# Reshaping a minibinder for an HTH OST-type domain

An arginine near the start of the target's chain stood out at this site, surrounded by backbone and side chains from a 93-residue minibinder. The target was an HTH OST-type domain-containing protein from Pseudomonadota.

Target sequence: MTRKDAIHKLLDDAAMELLGFIKDCESKFKDRDRWVPAAEIKDSLDLNFVAVPRSGKQYGPKGWVFATLARMLEDKSLVEYKKTGSRAFYRSAHK

Starting binder: SIFTSPDKHSPEEIRELVKILLSLMAPVAEAPDFKPDPAQAAALKAAYTARFRALAERRLAGVGDARLRRVLVDDLTDVFADLLKLQYPRPGQ

Predicted structure:
């Protein structure tokens, strides 16, 4: 395995753990069509880092690590994303 | 420096490289007021990748072995470029 492949694998494994957590959270939000607030996820996993770049605007000024992993899942069609006002929401793509 | 060989790596080295990668994505993504021009949109990836490479070169300047430093910068930059394709607009925005 190349160094580049090992870096990608580590990021992919982290993204898959995030997916599992999102799925676990969905039961709390059955009445809201399983949409899990991004804030719920970031707070629960301590993914609110102080030095948040401006590029995190889509998910807020904090949590750009979360935003990166969540976007990887979205681009793989494993999660769905929506934004209502300033609030972002995620759910697993299969139900 | 925990980086010792251009040709092999350890799990500890990979974790450190991921930390470096993630720490540098923030400054690169601090984009100026860029309004995509259809003629310029194809160059956007190259511009962000070049900014990332410059930041990675500074961050790894302390790696004394020039070949090792070049390989580490190249590998990080390649991963960044692969991840950058994830910046396209989402459906339903």

All structures were modelled, and all effects on binding were predicted from them rather than measured.

That arginine, target R3, formed hydrogen bonds with the binder's opening loop. Binder helix 1 ran past target I7, L10 and W64, while helix 3 and the loop after it reached from target K4 and H8 to R71. Each round altered the template, meaning the best design so far. Both chains began with a D75, so the two need keeping apart.

## 1. E30Q

Predicted affinity after E30Q was essentially unchanged. Neither glutamate nor glutamine at this helix 1 position made lasting contact with the target, so the charge probably mattered little here. The swap was not kept.

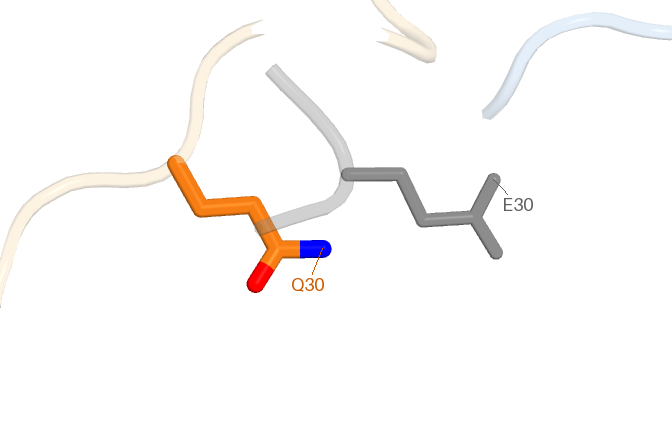
E30Q, with the old side chain gray and the new one orange; target residues, blue in other close-ups, are too distant to appear. In every panel, a dashed line is a polar contact in that particular model; only those that persist from model to model count as bonds in the text.

## 2. R15W/L17W

After R15W/L17W, the binder was predicted to hold the target far more loosely than the template did. In helix 1, R15 had only grazed target L10, while L17 had rested against target R3 and I7. The variant could not be placed reliably and was dropped. Crowding at position 17 was a plausible cause, but neither swap was tested alone.

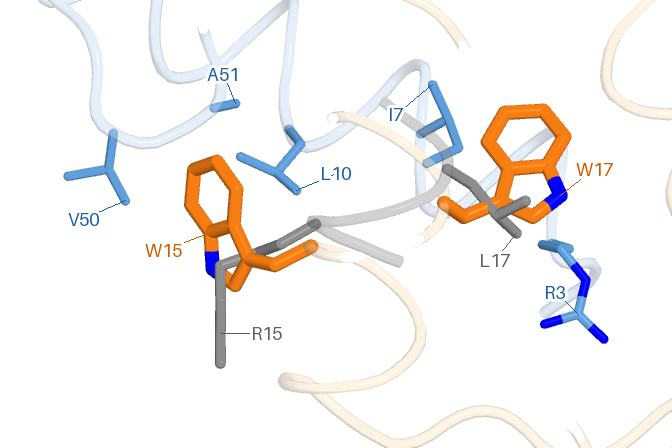
R15W/L17W with target R3, I7, L10, V50 and A51.

## 3. D75W

In this model, D75W appeared to leave the binder far worse at binding. The binder's aspartate, in helix 3, had formed a salt bridge with target R3. With tryptophan, no convincing arrangement emerged, perhaps because the large ring did not fit this polar spot. The aspartate stayed.

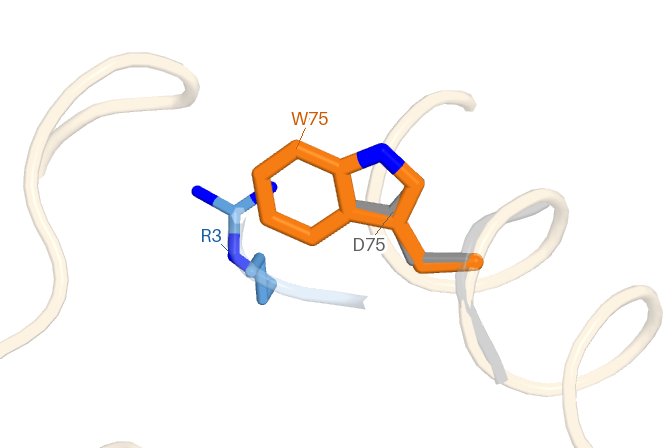
Binder D75W, laid onto the earlier pose, beside target R3.

## 4. R90H

As far as predicted binding went, R90H was neutral. The binder's loop arginine had touched target Y81 and formed a salt bridge with target E74, but also sat near the positive target R71. Histidine made no steady contact. Losing an attraction and a repulsion together may have balanced out, and the template stood.

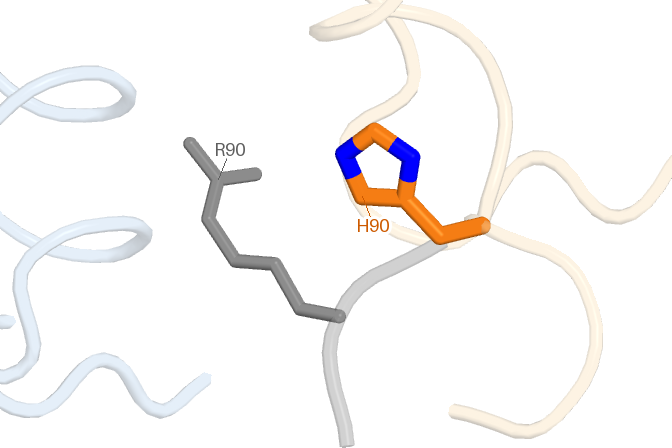
R90H, with no target residue near enough to draw.

## 5. V71W

Computed binding deteriorated after V71W. The helix 3 valine had just brushed target R3, and tryptophan found no stable partner despite its size. These contacts did not explain the decline. The swap was discarded.

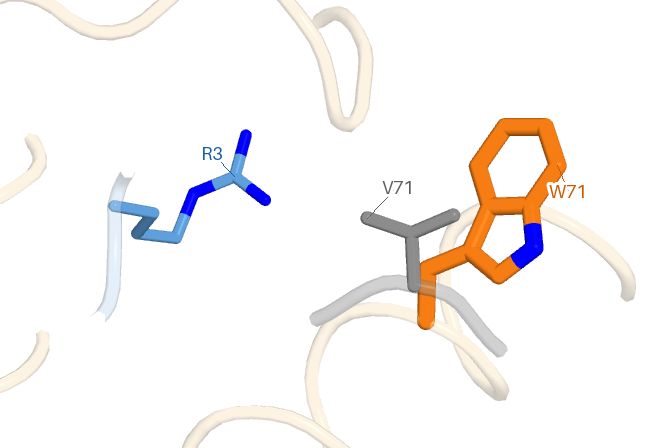
V71W with target R3.

## 6. V79W

Predicted affinity fell sharply after V79W. This helix 3 valine had nestled among target K4, I7 and H8, and the variant had no dependable binding position. A space suited to a small branched side chain probably could not take tryptophan, so valine remained.

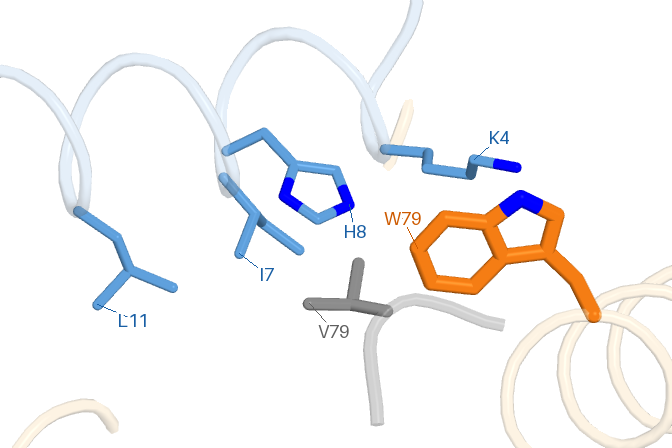
V79W, laid onto the earlier pose, with target K4, I7, H8 and L11.

## 7. Y88D

After Y88D, the modelled binder held on about as tightly as the template. This loop position hydrogen-bonded to target R71 through the backbone, which likely explained why a very different side chain was tolerated. Binder K85 gained contact with target R71 and a salt bridge to target D75, without net benefit. The swap was not adopted.

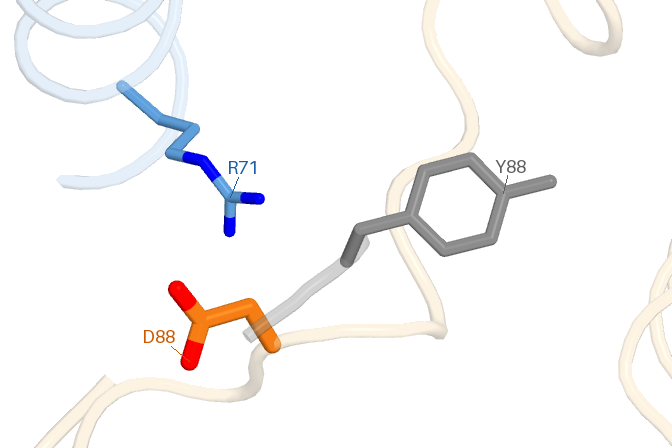
Y88D with target R71.

## 8. L22K

In this model, L22K appeared to make binding much worse. The helix 1 leucine had lain against target W64, and with lysine the complex became uncertain. Burying a charge in place of a hydrophobic side chain means stripping away its water, a likely cost here. Leucine was retained.

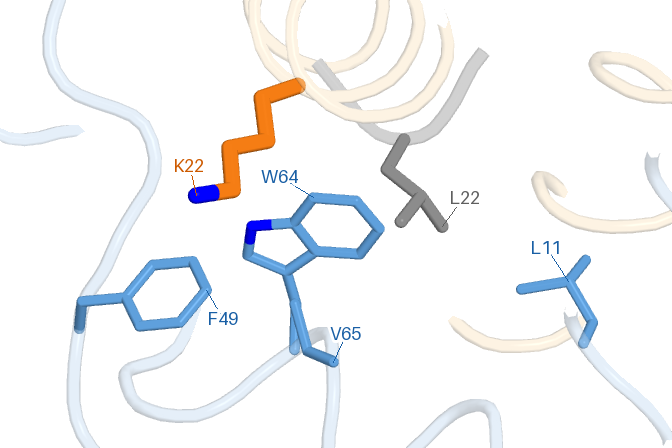
L22K with target L11, F49, W64 and V65.

## 9. A29F

For predicted binding, A29F was neutral. The helix 1 alanine had made no consistent contact, whereas phenylalanine reached target W64. Binder E30 also gained a hydrogen bond to the backbone of target G60, and binder L83 met target L11. Why these additions brought no gain was unclear, and the template was unchanged.

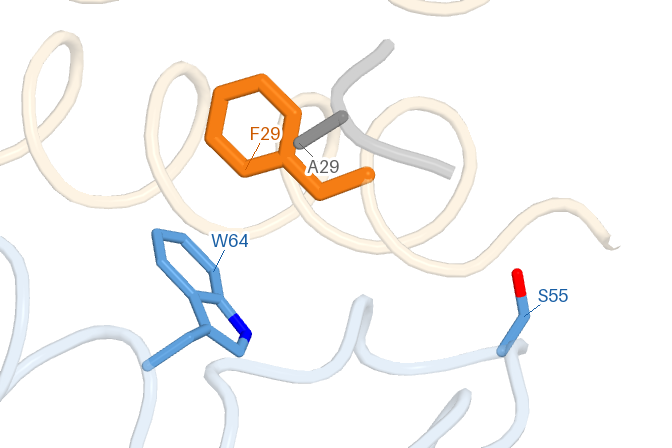
A29F with target S55 and W64.

## 10. L86Y

Computed binding improved after L86Y. The helix 3 leucine had touched target D75 and made a backbone hydrogen bond with target R71. Tyrosine spread across target T68, R71, M72 and D75, and hydrogen-bonded to that aspartate. A broad ring tipped with a hydroxyl seemed to suit this partly hydrophobic, partly polar patch.

Binder K85 also gained a salt bridge to target D75, while binder I14 and R90 met target L10 and R71, respectively. This design became the template.

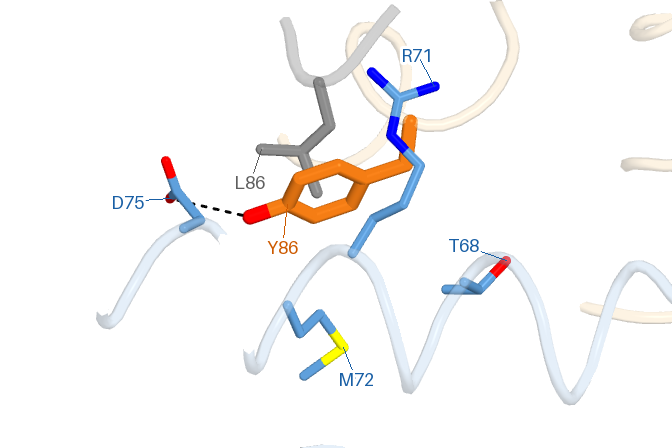
L86Y with target T68, R71, M72 and D75.

## 11. V79Q/Q87M

Predicted affinity was greatly reduced after V79Q/Q87M. In helix 3, V79 had sat against target K4, I7 and H8, and Q87 against target W64. No trustworthy complex emerged, and the pair was dropped. Together with round 6, this suggested that position 79 preferred a small nonpolar residue, although Q87M could have contributed.

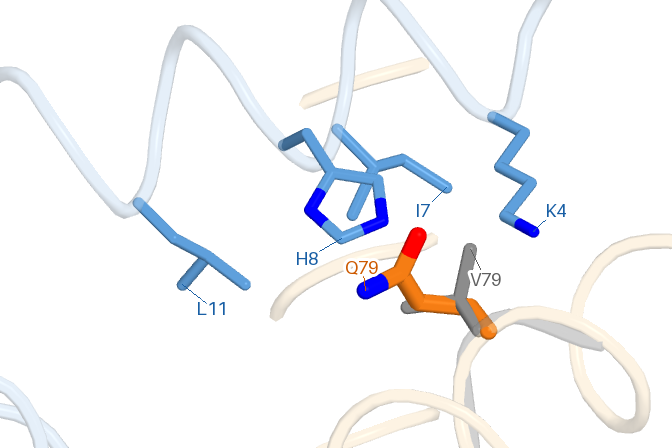
The V79Q swap with target K4, I7, H8 and L11.

## 12. A29F

After A29F, now made alongside Y86, the binder was predicted to hold on more tightly than the template. Alanine already touched target W64 in this background. Phenylalanine kept that contact, while neighbouring E30 gained both packing and a hydrogen bond with the same tryptophan. Binder H9 also met target T2.

The contrast with round 9 suggested that Y86 had subtly changed how helix 1 sat, letting the larger ring help. A swap's value can depend on the rest of the sequence. F29 was carried forward.

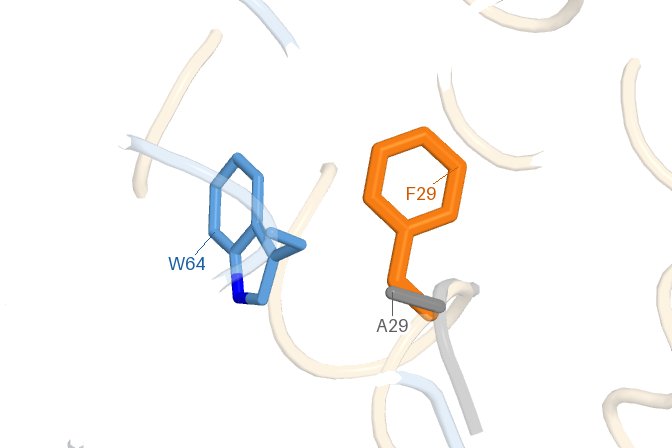
A29F with target W64.

## 13. D75N/Y88F

In this model, D75N/Y88F appeared to leave the binder better at binding. Binder N75 gave up the salt bridge to target R3 but stayed against it, adding contact with target K4 and a hydrogen bond to its backbone. Unlike a charged aspartate, an amide can donate hydrogen bonds as well as accept them.

Binder E13 took over the pairing with target R3, F88 preserved the backbone bond to target R71, and binder A26 lost touch with target W64. Both swaps entered the template, and neither could be credited alone.

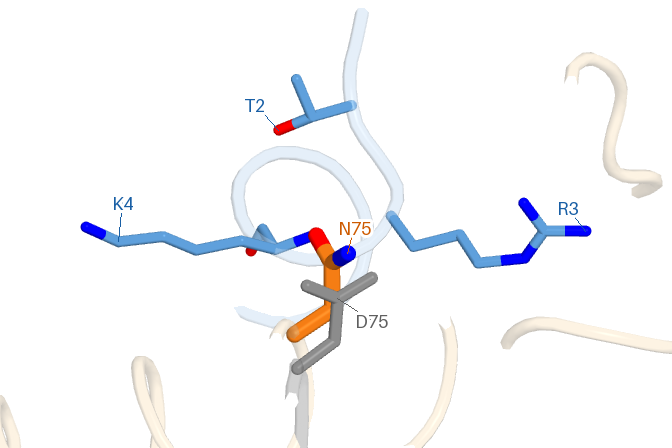
The binder's D75N swap with target T2, R3 and K4.

## 14. V71A

As far as modelled binding went, V71A was neutral. The binder's valine by now leaned on target R3, which alanine scarcely reached. That contact therefore seemed dispensable, even though tryptophan had been unfavorable here. Valine stayed.

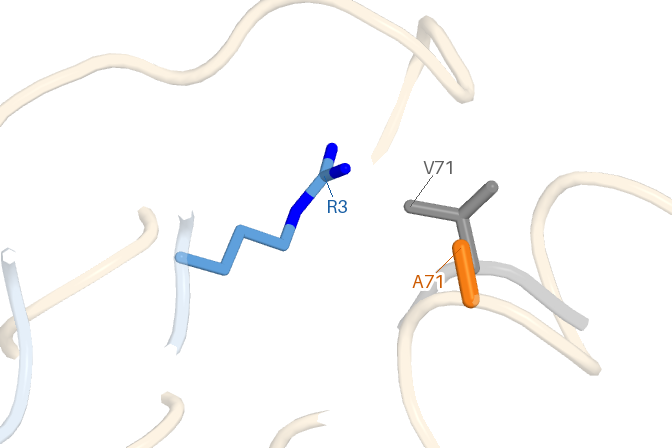
V71A with target R3.

## 15. N75E/K85E

Predicted binding deteriorated severely after N75E/K85E, both in helix 3. Binder E75 kept its contact with target R3 and its bond to the target K4 backbone, but no longer packed against K4. E85 lost lysine's salt bridge to target D75, and binder Y86 lost its hold on target T68 and D75.

New contacts from binder L83 to target L11 and binder R90 to target D75 did not compensate. Repulsion between E85 and the target's aspartate may have disturbed the tyrosine's patch, but the swaps were not separated. Both were rejected.

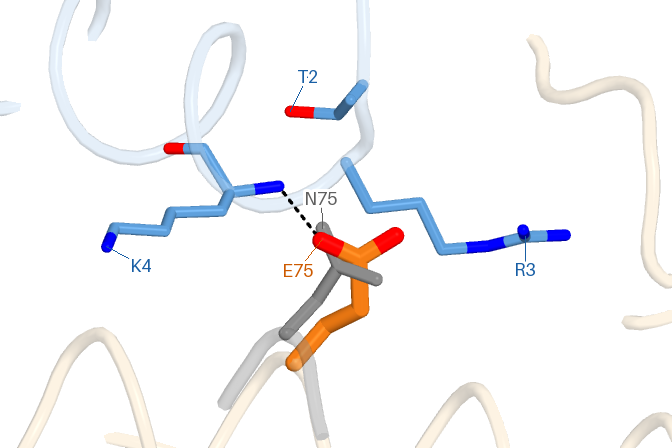
The N75E swap with target T2, R3 and K4.

## 16. L72E

Expected affinity was reduced after L72E. This helix 3 position traded packing against target R3 for a salt bridge with it. Meanwhile, binder P6, I14 and L17 lost their contacts with that arginine, although binder H9 and I14 gained others with target M1 and L10. The new charge pair apparently cost more than it returned by unsettling the arginine's surroundings. Leucine was kept.

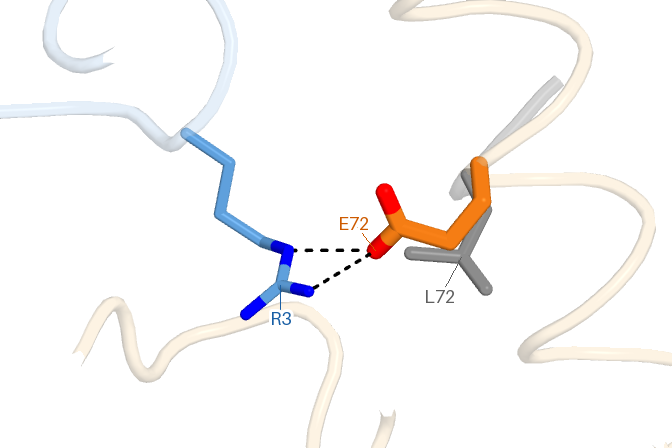
L72E with target R3.

## 17. P6E/N75Q

After P6E/N75Q, the binder was predicted to hold on about as tightly as the template. In the opening loop, E6 maintained proline's backbone hydrogen bond to target R3. Binder Q75 still lay against target R3 and K4, now bonding to the backbone of both. The replacements seemed to do much the same jobs as before, and neither was adopted.

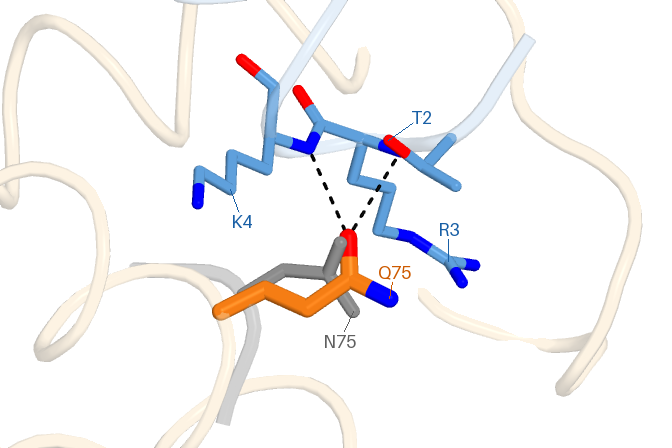
The N75Q swap with target T2, R3 and K4.

## The final design and what the target wanted

The best design came from round 13 and carried A29F/D75N/L86Y/Y88F. It was predicted to bind far better than the starting binder, with a confidently modelled interface.

Final binder: SIFTSPDKHSPEEIRELVKILLSLMAPVFEAPDFKPDPAQAAALKAAYTARFRALAERRLAGVGDARLRRVLVDNLTDVFADLLKYQFPRPGQ

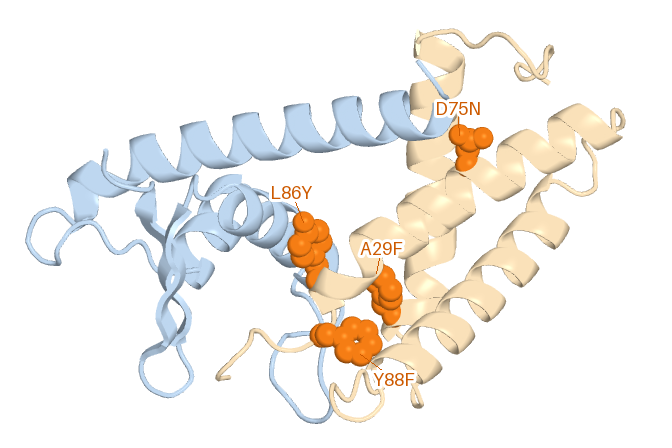
The final complex, with the target pale blue, the binder pale orange and the changed side chains as orange spheres.

Around target R3, the predictions favored an enclosure of binder loop backbone and nonpolar I14, L17 and L72, with E13 supplying the opposite charge. An amide at binder position 75 suited the nearby target backbone, though it was only tested in paired swaps. Against target K4, I7 and H8, they favored compact V79, with binder D82 providing polar contacts.

At target W64, the preferred surface was hydrophobic: binder L22, M25 and, once Y86 was present, F29. At target T68, R71, M72 and D75, it was the ring and hydroxyl of binder Y86, beside a positive K85. Binder position 88, which bonded through the backbone, tolerated varied side chains.

The predictions argued against tryptophan at binder positions 71, 75 and 79, lysine at 22 and glutamate at 72. They also disfavored R15W/L17W, V79Q/Q87M and N75E/K85E as pairs. Overall, they favored preserving the close fit along the target's first helix and adding aromatic rings at binder positions 86 and 29.